Q: The target is a conserved protein from Sulfolobaceae, and the starting design is a 75-residue minibinder.

Target: MSSTEEKVLEKLDYRILEINNISRSADVSCIIITNRPPASEIIEDIKKTVNVLSVFSFLSTIKAKGKVKDFIELANKDYVKFIMLDEVLVKLEELM

Starting design: NEEERLVKKVARLIEEAIENEDFDEIEELMDIVTERVRKARDPKMYRQWSNLYVSSLFAVDELLEELEEEEEANQ

Computed backbone of the complex, before any changes:
């Protein structure tokens, strides 16, 4: 494994990786924790990849929803400290 | 166990910081929770720390909404 892949894995909630192994296109909501309070450029950059729901600037924290694979891609960004799983948004009508 | 007691203690400290509107303390405590999630080796403790982060974030969001409404009312 390259050192880049190891750094990305350290930034991700292990449950995000588990969901990705089941379905890369699963809809999830996640909490993105940035290294510093996110400036508008960072927020706009995140919006290109996932749907930003809320920004908590003093906590360096952003709530967002999107595809699990896209959150894994965001972990490559140098401004991301950690991405935590909030909830899985899969419709229950697709039971089993 | 002792780590479960720590989760409860930090949760109470976050509640108190929110009641006091002490944003510096909220930030410090939430950073502690973040580091506990990142370092957790036990799935049960991982879940408890991450649940604390999420529930605390919800409470902070409510506080910020209340303060915004108060500012608008006071013009």
């Amino acid at each position: 494994m390259s050192s880049t892949e190891e750094k990305v894995l350290e930034k991700l909630d292990y449950r995000i990786l588990e969901i990705n192994n089941i379905s890369r296109s699963a809809d999830v909501s996640c909490i993105i924790i940035t290294n510093r309070p996110p400036a508008s450029e960072i927020i706009e950059d995140i919006k290109k990849t996932v749907n930003v729901l809320s920004v908590f600037s003093f906590l360096s924290t952003i709530k967002a929803k999107g595809k699990v694979k896209d959150f894994i891609e965001l972990a490559n960004k140098d401004y991301v400290k950690f991405i935590m799983l909030d909830e899985v948004l899969v419709k229950l009508e697709e039971l089993m | 166990n002792e780590e479960e007691r720590l989760v409860k203690k930090v949760a109470r400290l976050i509640e108190e910081a929110i009641e006091n509107e002490d944003f510096d303390e909220i930030e410090e405590l939430m950073d502690i929770v973040t580091e506990r999630v990142r370092k957790a080796r036990d799935p049960k403790m991982y879940r408890q720390w991450s649940n604390l982060y999420v529930s605390s974030l919800f409470a902070v969001d409510e506080l910020l909404e209340e303060l915004e409404e108060e500012e608008e009312a006071n013009q």

How does the binder sit?

A: All structures and outcomes here are computed, not measured, so real binding may differ. The binder lays its second and third helices across the target's strands. Binder Thr34, Val37, Tyr53, Val54 and Leu57 cover a hydrophobic patch of target Ile31, Ile33, Phe56, Phe82 and Met84. Binder Phe23, Ile26, Met30 and Val60 gather around the target loop bearing Phe58 and Leu59, while polar contacts reach target Asp13, Arg15 and Lys81.

Q: The first candidate is Arg38Tyr + Ser50Asp. Binder Arg38 rests on target Phe82, while Ser50 hydrogen-bonds to target Arg15 and touches Met84. What happens?

A: A large predicted loss. Tyr38 only grazes target Lys81. Asp50 forms a salt bridge with target Arg15 but sits near Asp13, so repulsion between the acids may contribute.

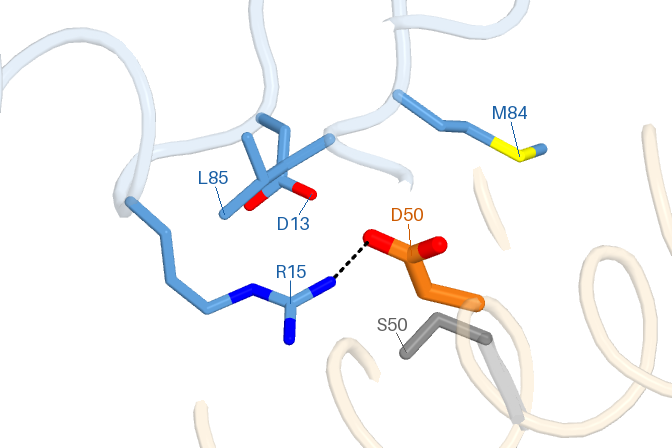
Ser50Asp, old side chain gray and new orange, with target Asp13, Arg15, Met84 and Leu85 in blue. These views use one predicted model apiece and draw its polar contacts as dashes; the text counts only contacts that most of the models share.

Q: What about Ile26Tyr + Glu35Tyr, in the second helix? Ile26 touches target Phe58, and Glu35 pairs with target Lys81.

A: This is predicted to diminish binding sharply. No reliable pose emerges, so contacts cannot explain why.

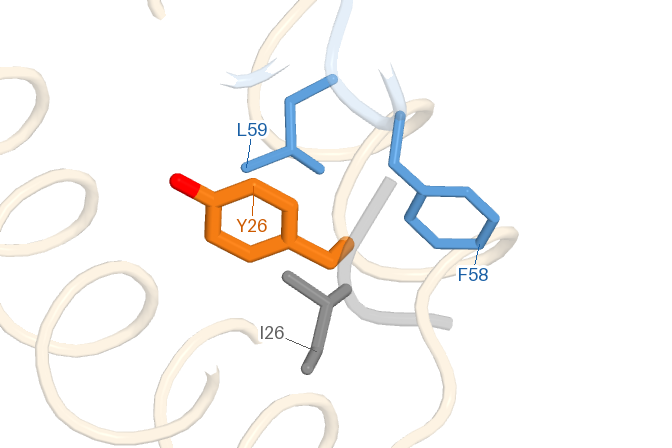
Ile26Tyr with target Phe58 and Leu59.

Q: And Phe23Tyr + Arg38Glu + Leu57Lys? Phe23 meets target Phe58, Arg38 target Phe82, and Leu57 target Ile31, Phe56, Thr61 and Lys63.

A: A predicted loss. The binder sits differently, and none of the new residues holds a stable contact. Charged lysine probably suits that largely hydrophobic patch poorly.

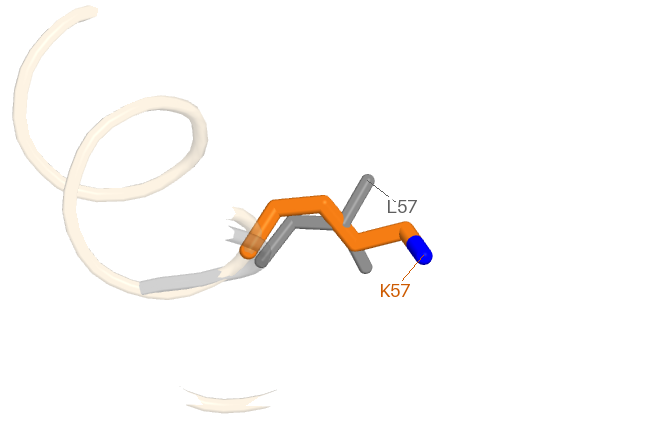
Leu57Lys, with the old binder overlaid on the new pose.

Q: Next is Arg38Lys + Tyr46Gly + Ser50Phe. Tyr46 hydrogen-bonds to target Asp13 and touches Tyr14; Arg38 and Ser50 reach target Phe82 and Arg15, respectively.

A: The predicted loss is large. Lys38 keeps target Phe82, Gly46 loses contact, and Phe50 spreads over target Ile31, Met84, Leu85 and Asp86. Glycine may weaken the third helix, or the new ring may be too bulky.

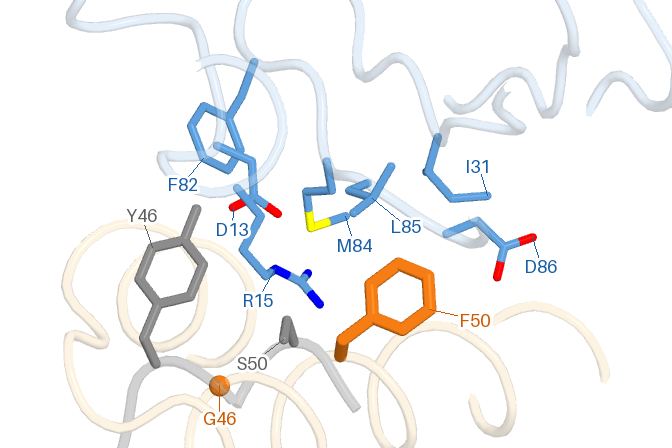
Ser50Phe + Tyr46Gly with target residues including Asp13, Ile31, Met84 and Asp86.

Q: How does Phe23Trp + Val54Tyr + Leu57Phe fare? Phe23 lies against target Phe58, while Val54 and Leu57 share target Ile31.

A: It is predicted to diminish binding greatly. The binder's placement is uncertain, so crowding by the larger rings is only a guess.

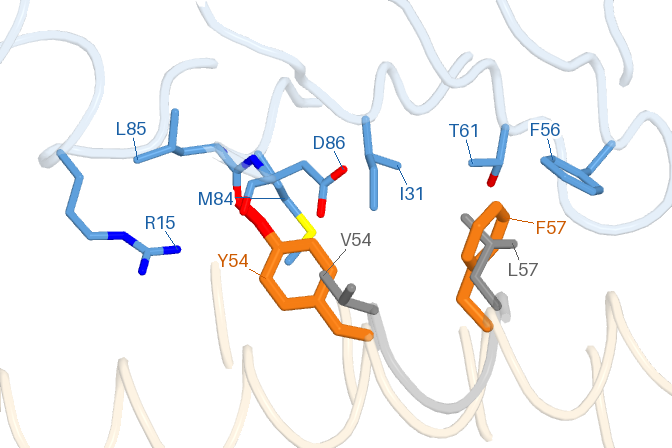
Leu57Phe + Val54Tyr with target residues including Ile31, Phe56, Thr61 and Met84.

Q: Phe23Leu + Glu35Pro changes the partners of target Phe58 and Lys81. What follows?

A: A predicted loss. Leu23 still reaches target Phe58, but Pro35 gives up the salt bridge. Proline, lacking a backbone hydrogen-bond donor, may also distort the second helix.

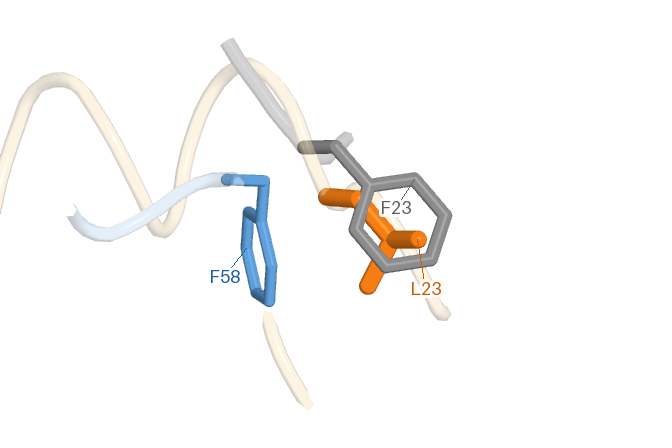
Phe23Leu with target Phe58.

Q: What of Glu27Pro + Ser50Val + Glu66Arg? Glu27 skims target Phe58 and Leu59, Ser50 meets target Arg15 and Met84, and Glu66 has no lasting contact.

A: This is predicted to boost binding, and it becomes the current lead. Pro27 settles against target Phe58 and Val50 against target Asp86. Binder Arg38 now hydrogen-bonds to the backbone of target Glu10, and binder Ala40's backbone to target Arg15. Nonpolar packing may help, and proline is usually easier to accommodate early in a helix, but no swap can be credited alone.

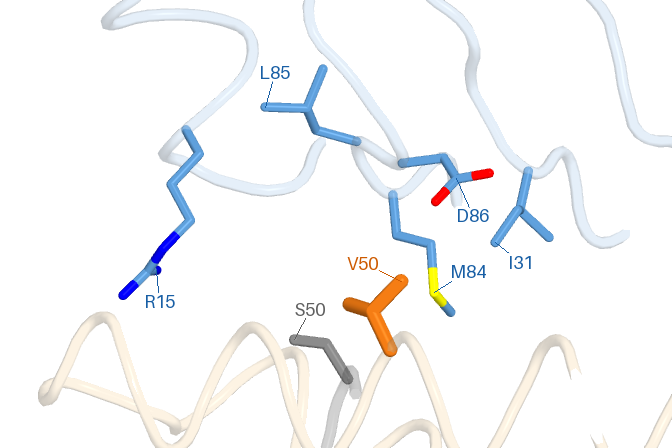
Ser50Val with target Arg15, Ile31, Met84, Leu85 and Asp86.

Q: On that lead, consider Met30Tyr + Arg38Glu + Arg47Phe. Met30 touches target Leu59, Arg38 target Glu10 and Phe82, and Arg47 holds target Asp86 by a salt bridge and a backbone hydrogen bond.

A: A large predicted loss, with a shifted pose. Tyr30 stays on target Leu59, Glu38 meets target Lys81 and Phe82, and Phe47 turns to target Arg15 and Leu89. Losing the arginines' polar links is a plausible cause.

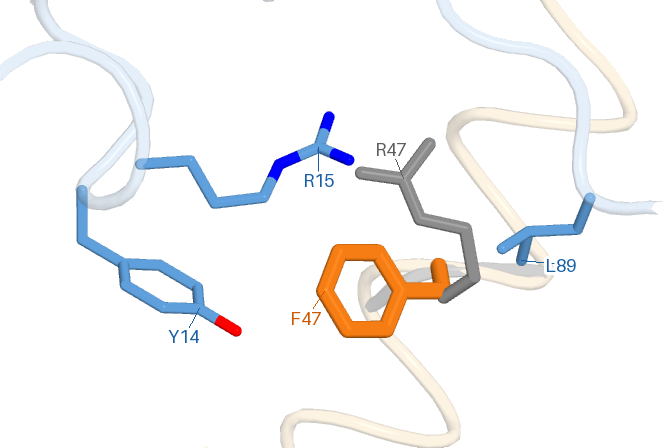
Arg47Phe with target Tyr14, Arg15 and Leu89, the old binder overlaid on the new pose.

Q: And Val37Ala + Leu57Tyr? Val37 covers target Met84, and Leu57 now lies on target Phe56, Leu59 and Thr61.

A: The pair is predicted to diminish binding steeply, although Tyr57 hydrogen-bonds to target Ser54. Ala37 merely brushes target Phe82, probably leaving the hydrophobic patch underfilled.

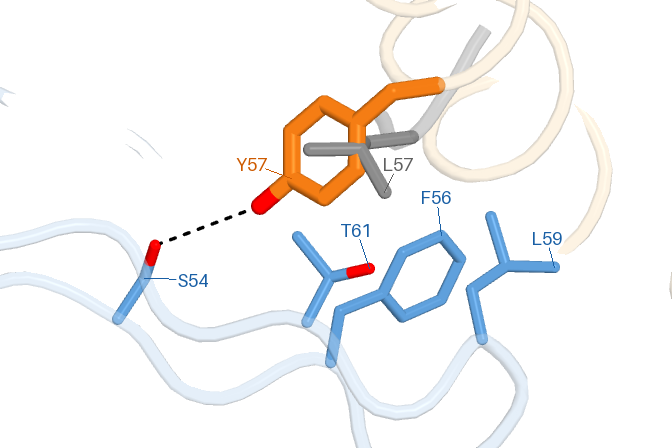
Leu57Tyr with target Ser54, Phe56, Leu59 and Thr61.

Q: Next comes Thr34His + Ala40Gln + Val60Ile. Thr34 sits on target Ile33 and Phe82, Ala40's backbone bonds to target Arg15, and Val60 meets target Phe58 and Leu59.

A: A large predicted loss. His34 and Ile60 keep those partners, but the backbone bond goes and binder Tyr53 leaves target Ile33. Added bulk may disturb the fit.

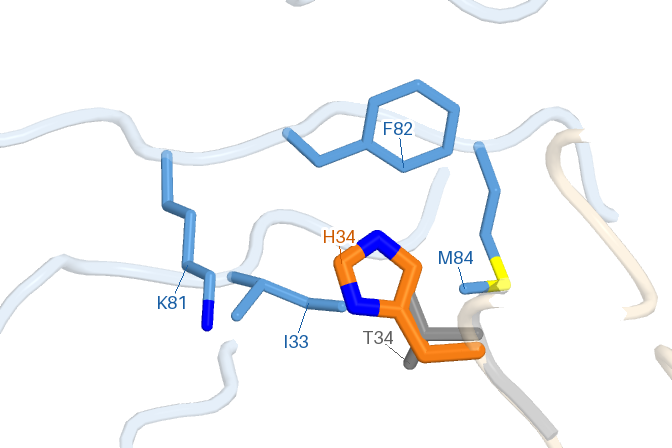
Thr34His with target Ile33, Lys81, Phe82 and Met84.

Q: How about Asp31Gln + Arg38Trp + Tyr46Trp? Asp31 grazes target Lys81, Arg38 meets target Glu10 and Phe82, and Tyr46 contacts target Asp13, Arg15 and Leu85.

A: This candidate brings a predicted loss. Gln31 makes no stable contact, Trp38 hardly reaches target Lys81, and Trp46 lies on target Asp13, Tyr14 and Phe82. The pose shifts, perhaps to accommodate the large rings.

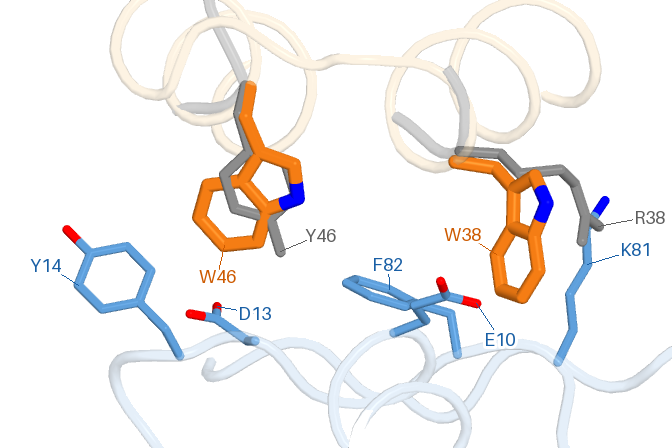
Tyr46Trp + Arg38Trp with target Glu10, Asp13, Tyr14, Lys81 and Phe82, the old binder overlaid on the new pose.

Q: And Thr34Val + Leu64Tyr, where Thr34 touches target Ile33 and Phe82, and Leu64 target Phe58?

A: The predicted loss is large. Val34 adds target Met84, though binder Tyr53 loses target Ile33. Tyr64 stays on target Phe58 while binder Phe23 and Pro27 lose it, suggesting that tyrosine upsets the packing around that ring.

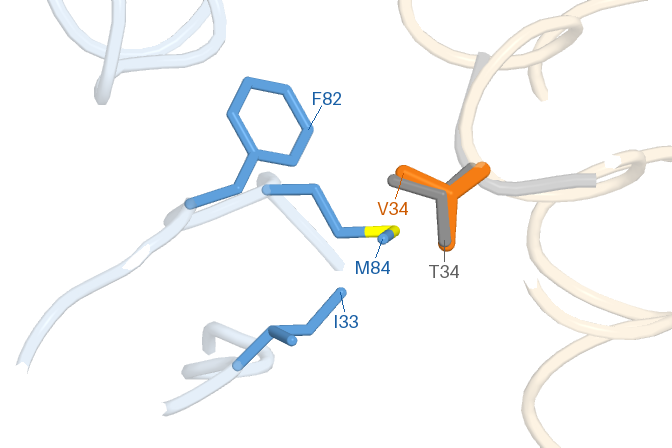
Thr34Val with target Ile33, Phe82 and Met84.

Q: Arg38Glu + Arg47His replaces the residues bonded to target Glu10 and Asp86. What is the result?

A: It is predicted to diminish binding. The binder shifts, with Glu38 against target Lys81 and Phe82, and His47 hydrogen-bonding to target Tyr14. That bond probably cannot replace the lost links, including the charge pairing with Asp86.

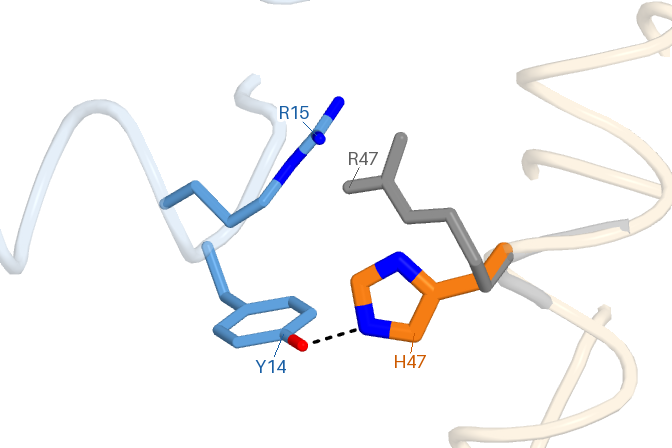
Arg47His with target Tyr14 and Arg15, the old binder overlaid on the new pose.

Q: What about Tyr53Phe + Leu57Phe + Leu64Val? Tyr53 covers target Ile31, Ile33 and Met84 and hydrogen-bonds to Thr61. Leu57 meets target Phe56, Leu59 and Thr61, and Leu64 target Phe58.

A: A large predicted loss, and the pose moves. Phe53 keeps the packing but has no hydroxyl for target Thr61. Phe57 adds target Ile31 and Lys63, while Val64 only skims target Phe56. The missing bond or the bulk at binder position 57 may be responsible.

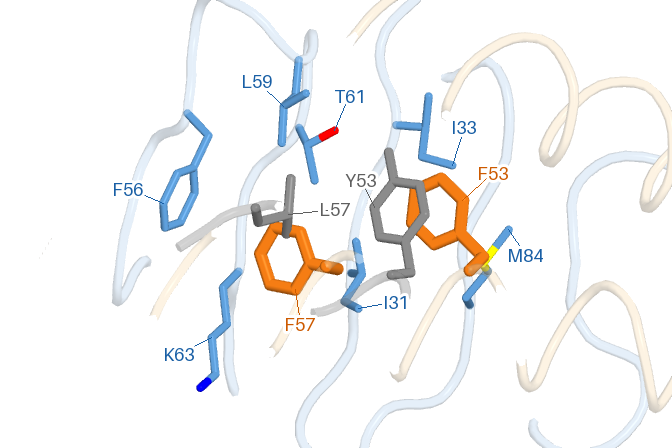
Leu57Phe + Tyr53Phe with target residues including Ile31, Ile33, Phe56 and Thr61.

Q: Then Ala40Ser + Tyr46Val? Ala40's backbone bonds to target Arg15. Tyr46 also touches Arg15, and hydrogen-bonds to target Asp13 and the backbone of Leu85.

A: A predicted gain, making this the current lead. Ser40 brushes target Tyr14, Val46 rests on target Arg15, and those hydrogen bonds disappear. Binder Val37 gains target Phe82, and Val50 target Met84. Closer hydrophobic packing may outweigh both the lost bonds and binder Arg47's new proximity to the like-charged target Arg15, though the swaps cannot be separated.

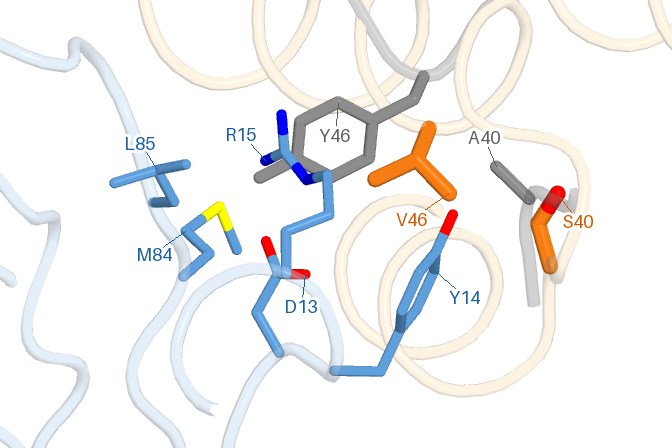
Tyr46Val + Ala40Ser with target Asp13, Tyr14, Arg15, Met84 and Leu85.

Q: From there, what does Ile26Met + Arg38Ser + Leu64Val do? Ile26 grazes target Phe58 and Leu59, Arg38 meets target Glu10 and Phe82, and Leu64 target Phe58.

A: Predicted binding is about unchanged, and the lead stays. Met26 and Val64 touch target Phe58, and Ser38 keeps target Phe82. The bond to Glu10 seems dispensable here, unless new packing compensates.

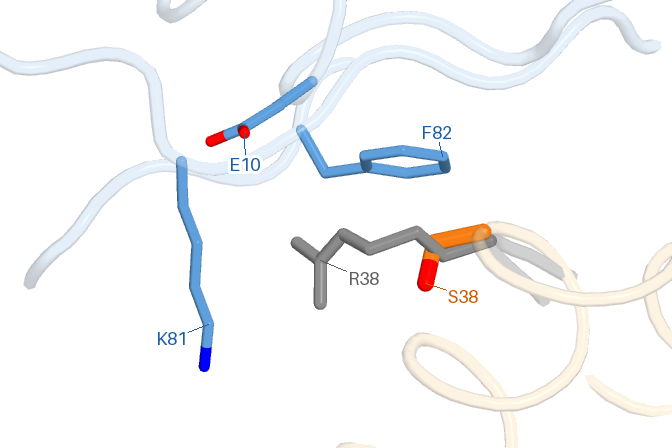
Arg38Ser with target Glu10, Lys81 and Phe82.

Q: And Thr34Ile + Arg38Ala + Phe58Tyr? Thr34 and Arg38 share target Phe82, and the binder's own Phe58 lies on target Phe56 and Lys63.

A: Essentially a predicted tie, so these swaps are not kept. Ile34 covers target Ile33 and Phe82, Ala38 retains Phe82, and Tyr58 hydrogen-bonds to target Lys63. Largely preserved packing probably explains it.

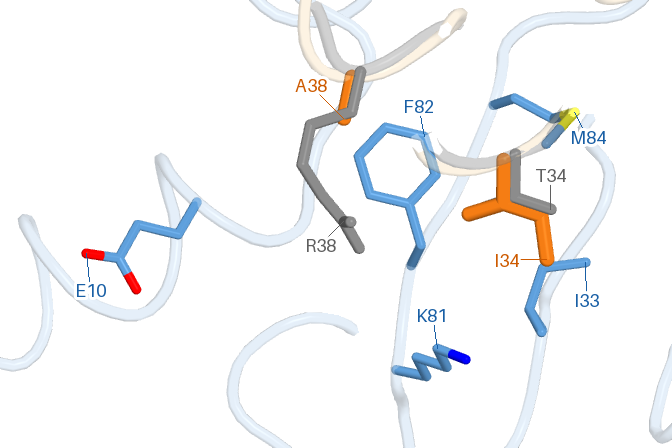
Thr34Ile + Arg38Ala with target Glu10, Ile33, Lys81, Phe82 and Met84.

Q: What of Ile26Lys + Val60Ala? Val60 presses against target Phe58 and Leu59, which Ile26 only skims.

A: It is predicted to diminish binding greatly. Both new residues scarcely reach target Leu59, and binder Phe58 loses target Lys63. A charge and a smaller side chain likely leave the hydrophobic loop poorly covered.

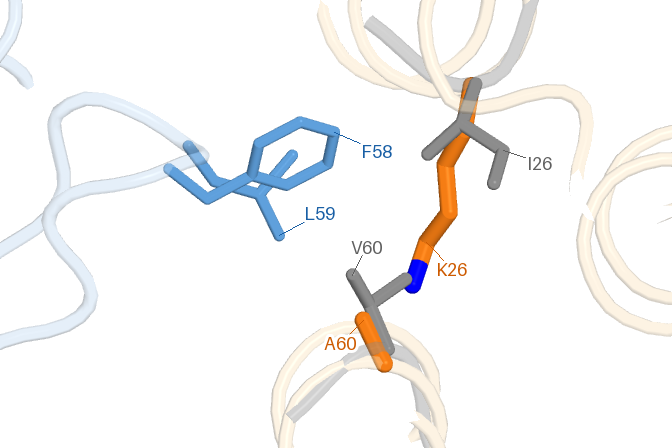
Val60Ala + Ile26Lys with target Phe58 and Leu59.

Q: Which design comes out best?

A: The one carrying Glu27Pro + Ala40Ser + Tyr46Val + Ser50Val + Glu66Arg, a large predicted gain over the start, with a confidently modelled interface.

Final design: NEEERLVKKVARLIEEAIENEDFDEIPELMDIVTERVRKSRDPKMVRQWVNLYVSSLFAVDELLERLEEEEEANQ

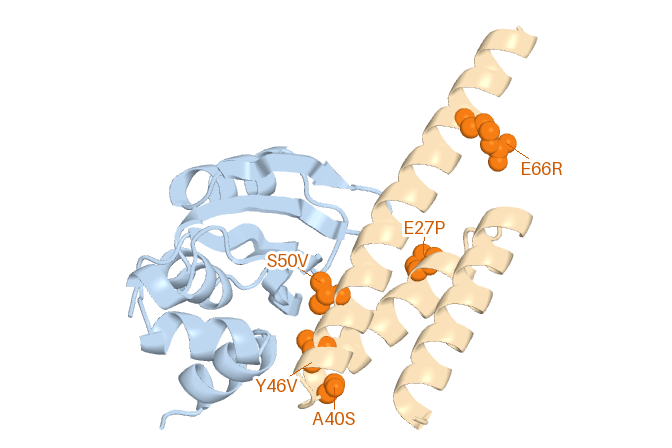
The final complex, target pale blue and binder pale orange, with side chains that differ from the start as orange spheres.

Q: So what does this target want from a binder?

A: The predictions favor closely fitted hydrophobic cover for its strands, from binder Val37, Val50, Val54 and Leu57, with Tyr53 also offering a hydroxyl to target Thr61. They favor nonpolar residues at binder positions 23, 27, 30, 60 and 64 around target Phe58 and Leu59. Binder Val46 suits the spot beside target Arg15, while binder Arg47 and Asp31 supply opposite charges for target Asp86 and Lys81. Position 34 tolerates isoleucine, and 38 serine or alanine.

Because the swaps come in groups, the warnings are inferences. The predictions disfavor rings or lysine at binder position 57, alanine at 37 or 60, aspartate or phenylalanine at 50, replacing Arg47, and helix breakers at 35 or 46.